The target is a PIN domain-containing protein from Methanobacteriaceae.

Target sequence: MIFIDSSFLISLLTENEKRNQHSVELSKNITEHRVINNLVLSETLNGIRRYNKRVDLNTIYELITQIFDIDYLGQEDYSEAVNRYNYYNGAINYSDCLILKNMEDRNINKILSYDTDFDKVKGIRRVY

Starting binder: NDANFNFLSWPVRLLYHDIKEILEEIAEEEDPEEYDKLTKKAKSKIKKMRSFVDEQREIAEENPEYEEEYEEMEELLEEVEDLFDSQ

All structures and binding outcomes here are computed predictions, and none has been measured.

## Step 1: F52M

How should the F52M variant rank in predicted binding against the parent, the best design so far?

Result: Below the parent. The binder's F52, in helix 2, rests on target L63 and Q66. With methionine, the complex cannot be modelled confidently, so contacts offer no explanation.

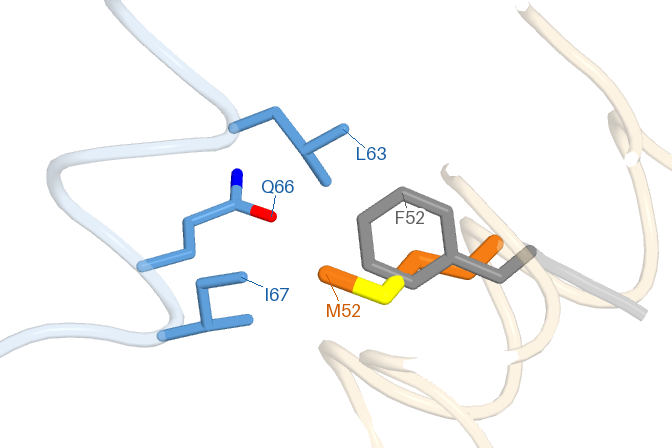
F52M near target L63, Q66 and I67, with the old side chain gray, the new one orange and target residues blue. Only one of the repeated predictions is pictured each time, with dashes for its possible hydrogen bonds; the description keeps to bonds found in a majority of the models.

## Step 2: N1D/F5L

Would N1D/F5L be a predicted gain or loss for binding?

Result: Neither. In the binder's helix 1, position 5 trades target L13 and E15 for I60, perhaps an even exchange. The binder's D1 only grazes target R54.

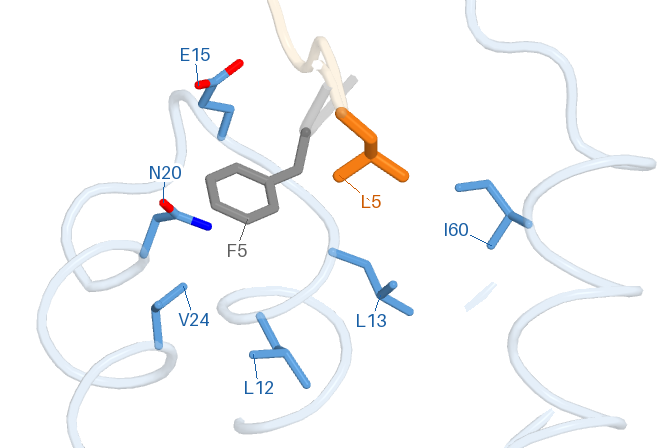
F5L near target L13, E15 and I60.

## Step 3: N6F

Does N6F give better predicted affinity than the parent has?

Result: No, about equal. Neither side chain steadily touches the target, though the binder's F5 picks up target V55.

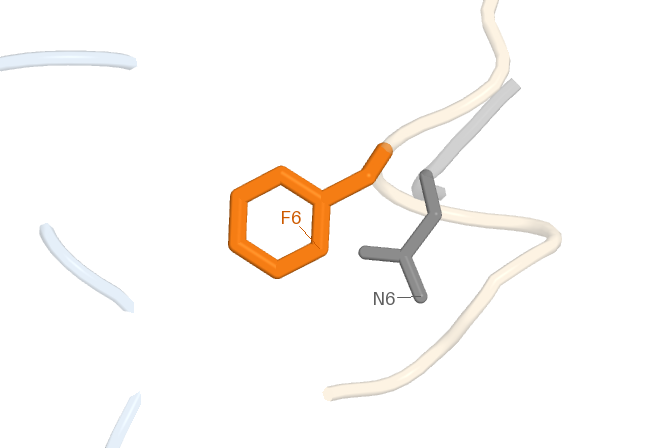
N6F, with no target residue close enough to draw.

## Step 4: K48R

How does K48R change predicted affinity?

Result: It probably raises it, and the mutation is kept. The binder's K48, in helix 2, has no steady partner. Arginine lies against target Q66 and hydrogen-bonds to its backbone, likely helped by its longer reach and multiple donors.

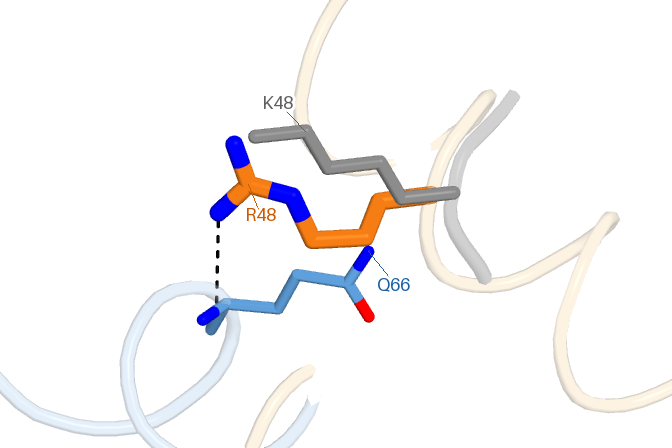
K48R beside target Q66.

## Step 5: F5Y/E21I/F52M

Where does F5Y/E21I/F52M land relative to the parent in predicted binding?

Result: Below it. The binder's Y5 largely abandons target L13, E15, I60 and L63. Its I21 cannot keep glutamate's hydrogen bond to target H33, and its M52 only brushes the target. Any of these could contribute.

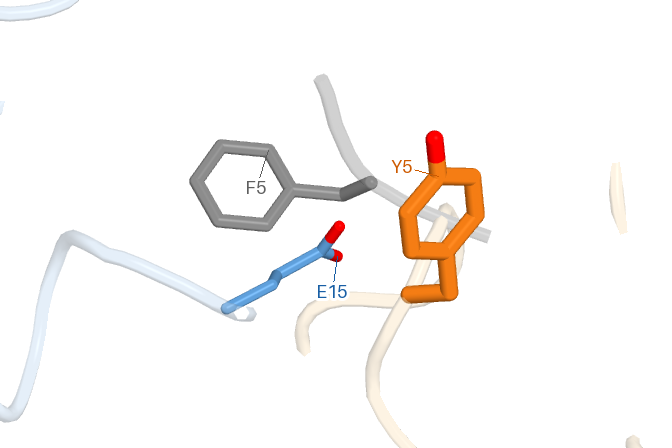
F5Y near target E15, with the old binder laid onto the new pose.

## Step 6: L15F

Judge L15F: does predicted binding drop?

Result: Yes, sharply. Binder position 15 moves from hydrophobic target I67 to polar Q66, and the binder's F5 and N6 lose contacts. The larger ring may not fit this arrangement of helix 1.

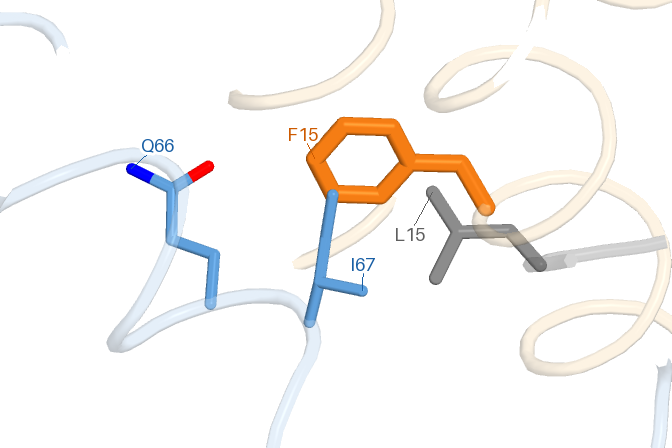
L15F near target Q66 and I67.

## Step 7: P11G/L14S/L15F

How should P11G/L14S/L15F rank against the parent in predicted binding?

Result: Above it, and all three mutations carry forward. The pose shifts, and the binder's F15 touches both target Q66 and I67. Its G11 nearly withdraws from the target, and its S14 retains only target R34. The binder's D2 and A3 now meet target E15 and L13 in place of its F5. Since L15F alone fares badly, the smaller neighbours may let the helix settle differently and accommodate the ring.

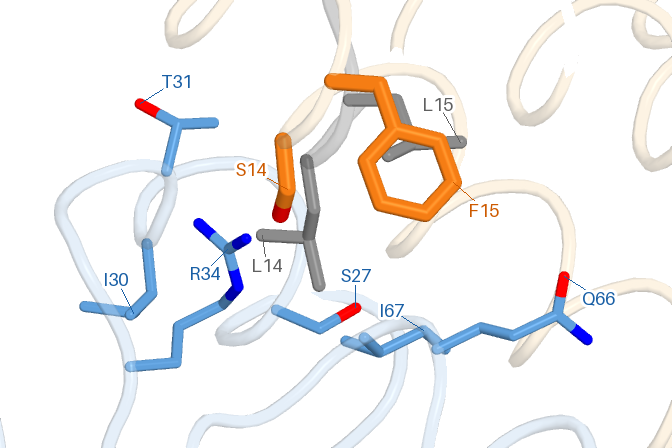
L14S and L15F near target R34, Q66 and I67.

## Step 8: F15Y/D18G/F52N

Would F15Y/D18G/F52N be a predicted gain or loss?

Result: A large loss. The pose moves, the binder's Y15 misses target I67, and its G18 forfeits the salt bridge to target R34. Its small, polar N52 barely reaches target L63. Lost packing and lost charge pairing may both matter.

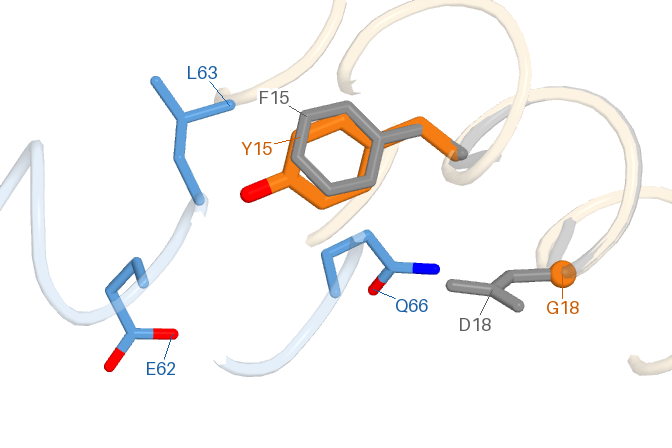
F15Y and D18G, with target E62, L63 and Q66 drawn and the old binder laid onto the new pose.

## Step 9: A3S/N6F/K47R

Does A3S/N6F/K47R give better predicted affinity?

Result: No, about the same. The binder's S3 adds hydrogen bonds with target E15, perhaps merely replacing bonds to water. Binder position 6 touches target V24 either way, and position 47 stays off the interface.

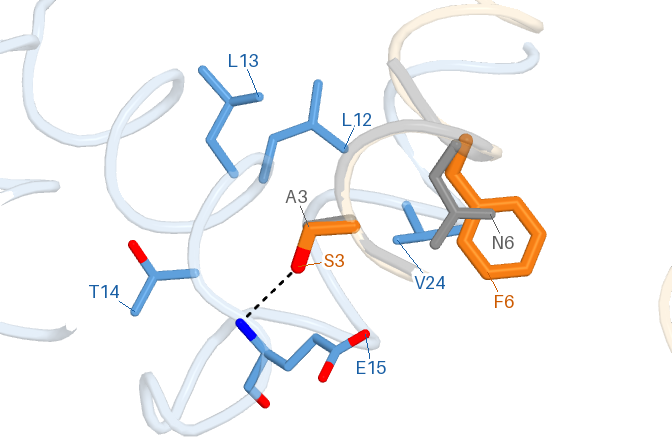
A3S and N6F near target L13, E15 and V24.

## Step 10: D2N/G11I

How does D2N/G11I change predicted affinity?

Result: It probably lowers it. The binder's N2 removes a like-charge pairing with target E15, and its I11 gains target L63 and I67, both seemingly helpful. However, the binder's F15 loses target I67, and its W10 switches backbone partners from target I30 to S27. Bulk at position 11 may unseat the helix.

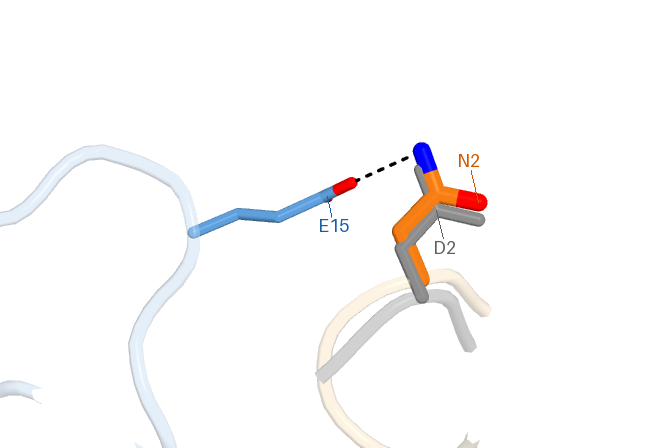
D2N beside target E15.

## Step 11: A3S/F7Y/F52Y

Where does A3S/F7Y/F52Y land in predicted binding?

Result: Far below the parent. The binder's F7 sits among target L12, L13, L63, I64, I67 and F68, and tyrosine keeps only L13 and L63 of these while adding I60. The binder's Y52 loses target Q66 and I67, and its S3 barely makes contact. The hydroxyls on the rings plausibly suit these mostly hydrophobic sites poorly.

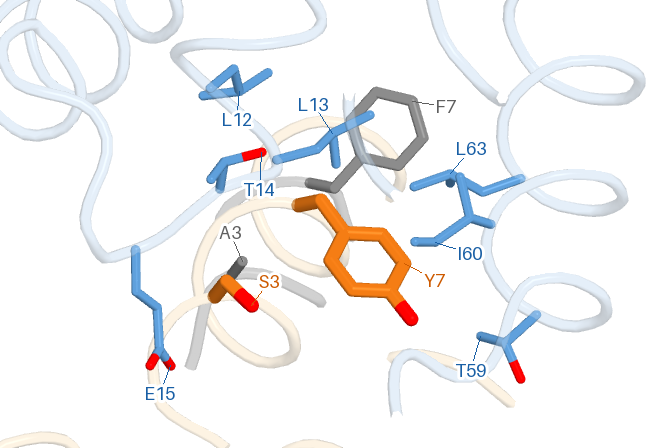
F7Y and A3S near target L13, E15, I60 and L63.

## Step 12: A3S/W10F/E74K

Judge A3S/W10F/E74K: does predicted binding drop?

Result: No, it climbs, and this becomes the parent. The binder's F10 gives up tryptophan's hydrogen bond and some packing, but keeps target L12, S27, I30, R34 and F68 and adds I67. Its S3 hydrogen-bonds to the backbone of target L13, while its K74, in helix 3, has no steady contact. The smaller ring may fit better, though no variant isolates it.

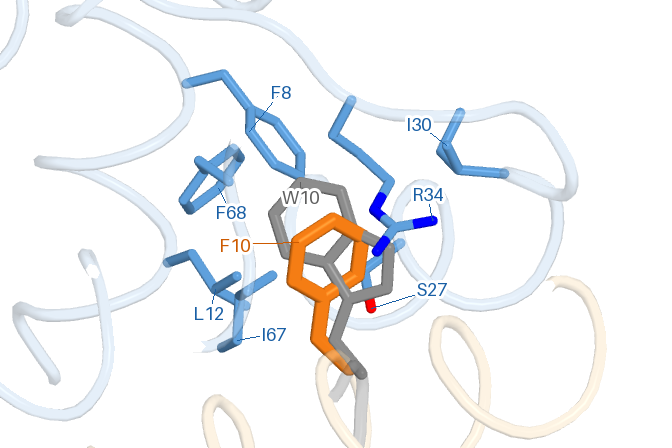
W10F among target L12, I30, R34, I67 and F68.

## Step 13: F7W/E55K/Y66K

How should F7W/E55K/Y66K rank in predicted binding?

Result: Below the parent. The binder's W7 reaches target L9, T44 and I48 but leaves I67 and F68, and the binder's L8 loses target L63. Both new lysines lose faint contacts. Tryptophan may be too large to sit as phenylalanine does.

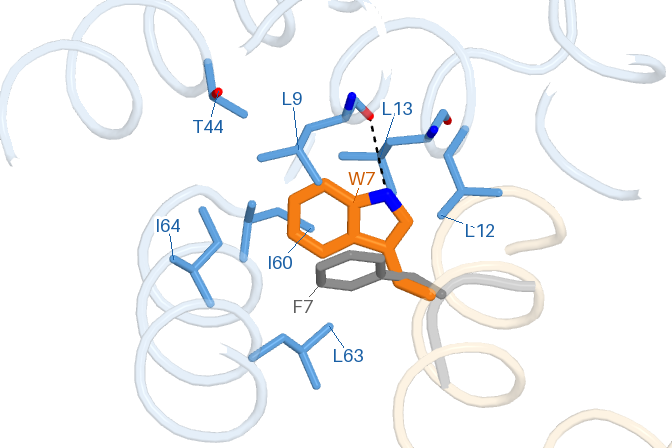
F7W among target L9, L13, T44 and L63.

## Step 14: F7H

Would F7H be a predicted gain or loss?

Result: A large loss. Of the hydrophobic target cluster around the binder's F7, histidine retains only L13, and binder residues S3, N6 and L8 lose contacts too. This lone mutation suggests that a smaller, polar ring cannot anchor the helix here.

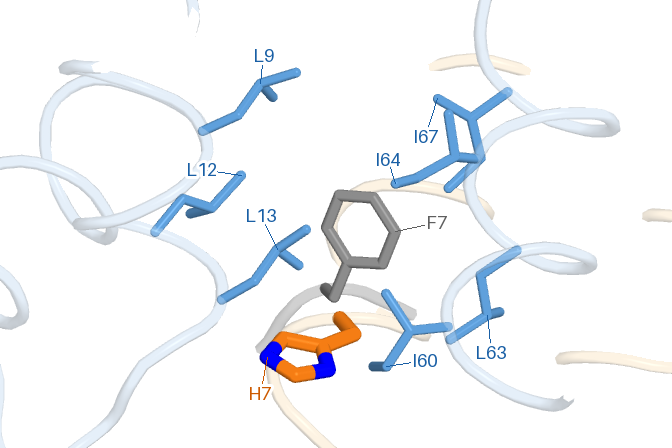
H7 replacing F7 near target L12, L13, L63 and I67.

## Step 15: F15V/R48Y/F52V

Does F15V/R48Y/F52V give better predicted affinity?

Result: No, poorer. Both binder valines lose target I67, probably for lack of reach. The binder's Y48 lies against target L63 and Q66 but lacks arginine's hydrogen bond to the Q66 backbone.

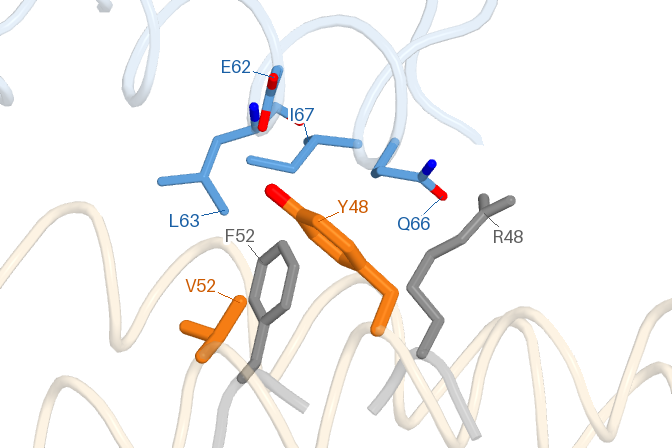
R48Y and F52V near target L63, Q66 and I67.

## Step 16: S3A/N6Y/H17Y

How does S3A/N6Y/H17Y change predicted affinity?

Result: It probably leaves it unchanged. The binder's Y6 and Y17 keep the existing contacts with target V24 and T31. Its A3 loses the hydrogen bond to target L13, hinting that this bond is dispensable.

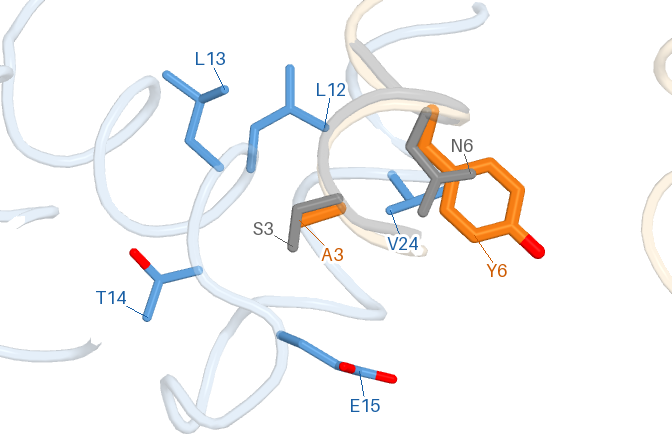
S3A and N6Y near target L13, E15 and V24.

## Step 17: N4I/E62K

Where does N4I/E62K land in predicted binding?

Result: Above the parent, and both mutations stay. The binder's N4 only skims target T59 and I60, whereas isoleucine settles against I60, a natural hydrophobic match. The binder's D2 regains a backbone hydrogen bond to target E15. Its K62 has no steady contact, so I4 is the likelier contributor, though it is not tested alone.

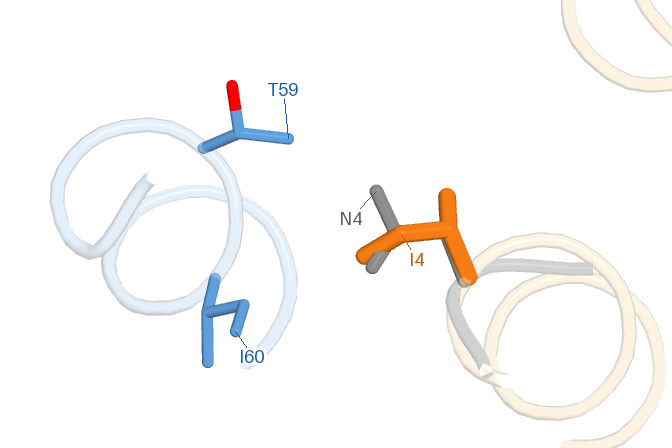
N4I beside target T59 and I60.

## Step 18: S3H/N6A/D18E

Judge S3H/N6A/D18E: does predicted binding drop?

Result: Yes, steeply, so the parent stands. The binder's H3 leaves target L13 for E15 and V55, while its D2 loses a hydrogen bond and its I4 comes off target I60. Its A6 still touches target V24, and its E18 still pairs with target R34. Histidine's bulk may displace the start of the helix.

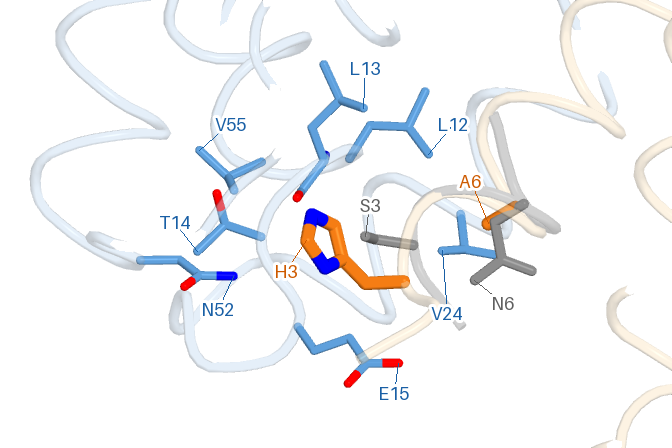
S3H and N6A near target L13, E15, V24 and V55.

## What does this target want from a binder?

The best design comes from step 17 and is predicted to bind far better than the start, with a confidently modelled interface. It carries A3S/N4I/W10F/P11G/L14S/L15F/K48R/E62K/E74K.

Final binder: NDSIFNFLSFGVRSFYHDIKEILEEIAEEEDPEEYDKLTKKAKSKIKRMRSFVDEQREIAEKNPEYEEEYEEMKELLEEVEDLFDSQ

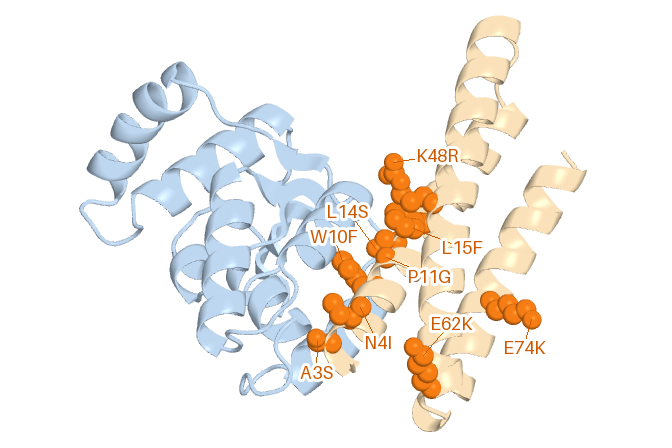
The final complex, with the target pale blue, the binder pale orange and side chains that differ from the start as orange spheres.

The predictions favor phenylalanines over the target's hydrophobic surface. The binder's F7 sits among target L12, L13, L63, I64, I67 and F68, with the binder's F10 reaching toward target I30. The binder's F15 and F52 cover target Q66 and I67, although F15 is favored only alongside the small G11 and S14.

Around this core, the favored binder has a hydrophobic I4 on target I60, R48 hydrogen-bonded to the backbone of target Q66, and an acidic D18 paired with target R34. Binder position 3 appears to prefer alanine or serine, while positions 6 and 17 tolerate aromatic rings.

The predictions disfavor replacing the binder's F7 or F52 with any alternative tried, and adding bulk at positions 3 or 11, though much of that evidence comes from combined mutations. Extra contacts do not by themselves improve predicted binding, especially when neighbouring residues lose theirs.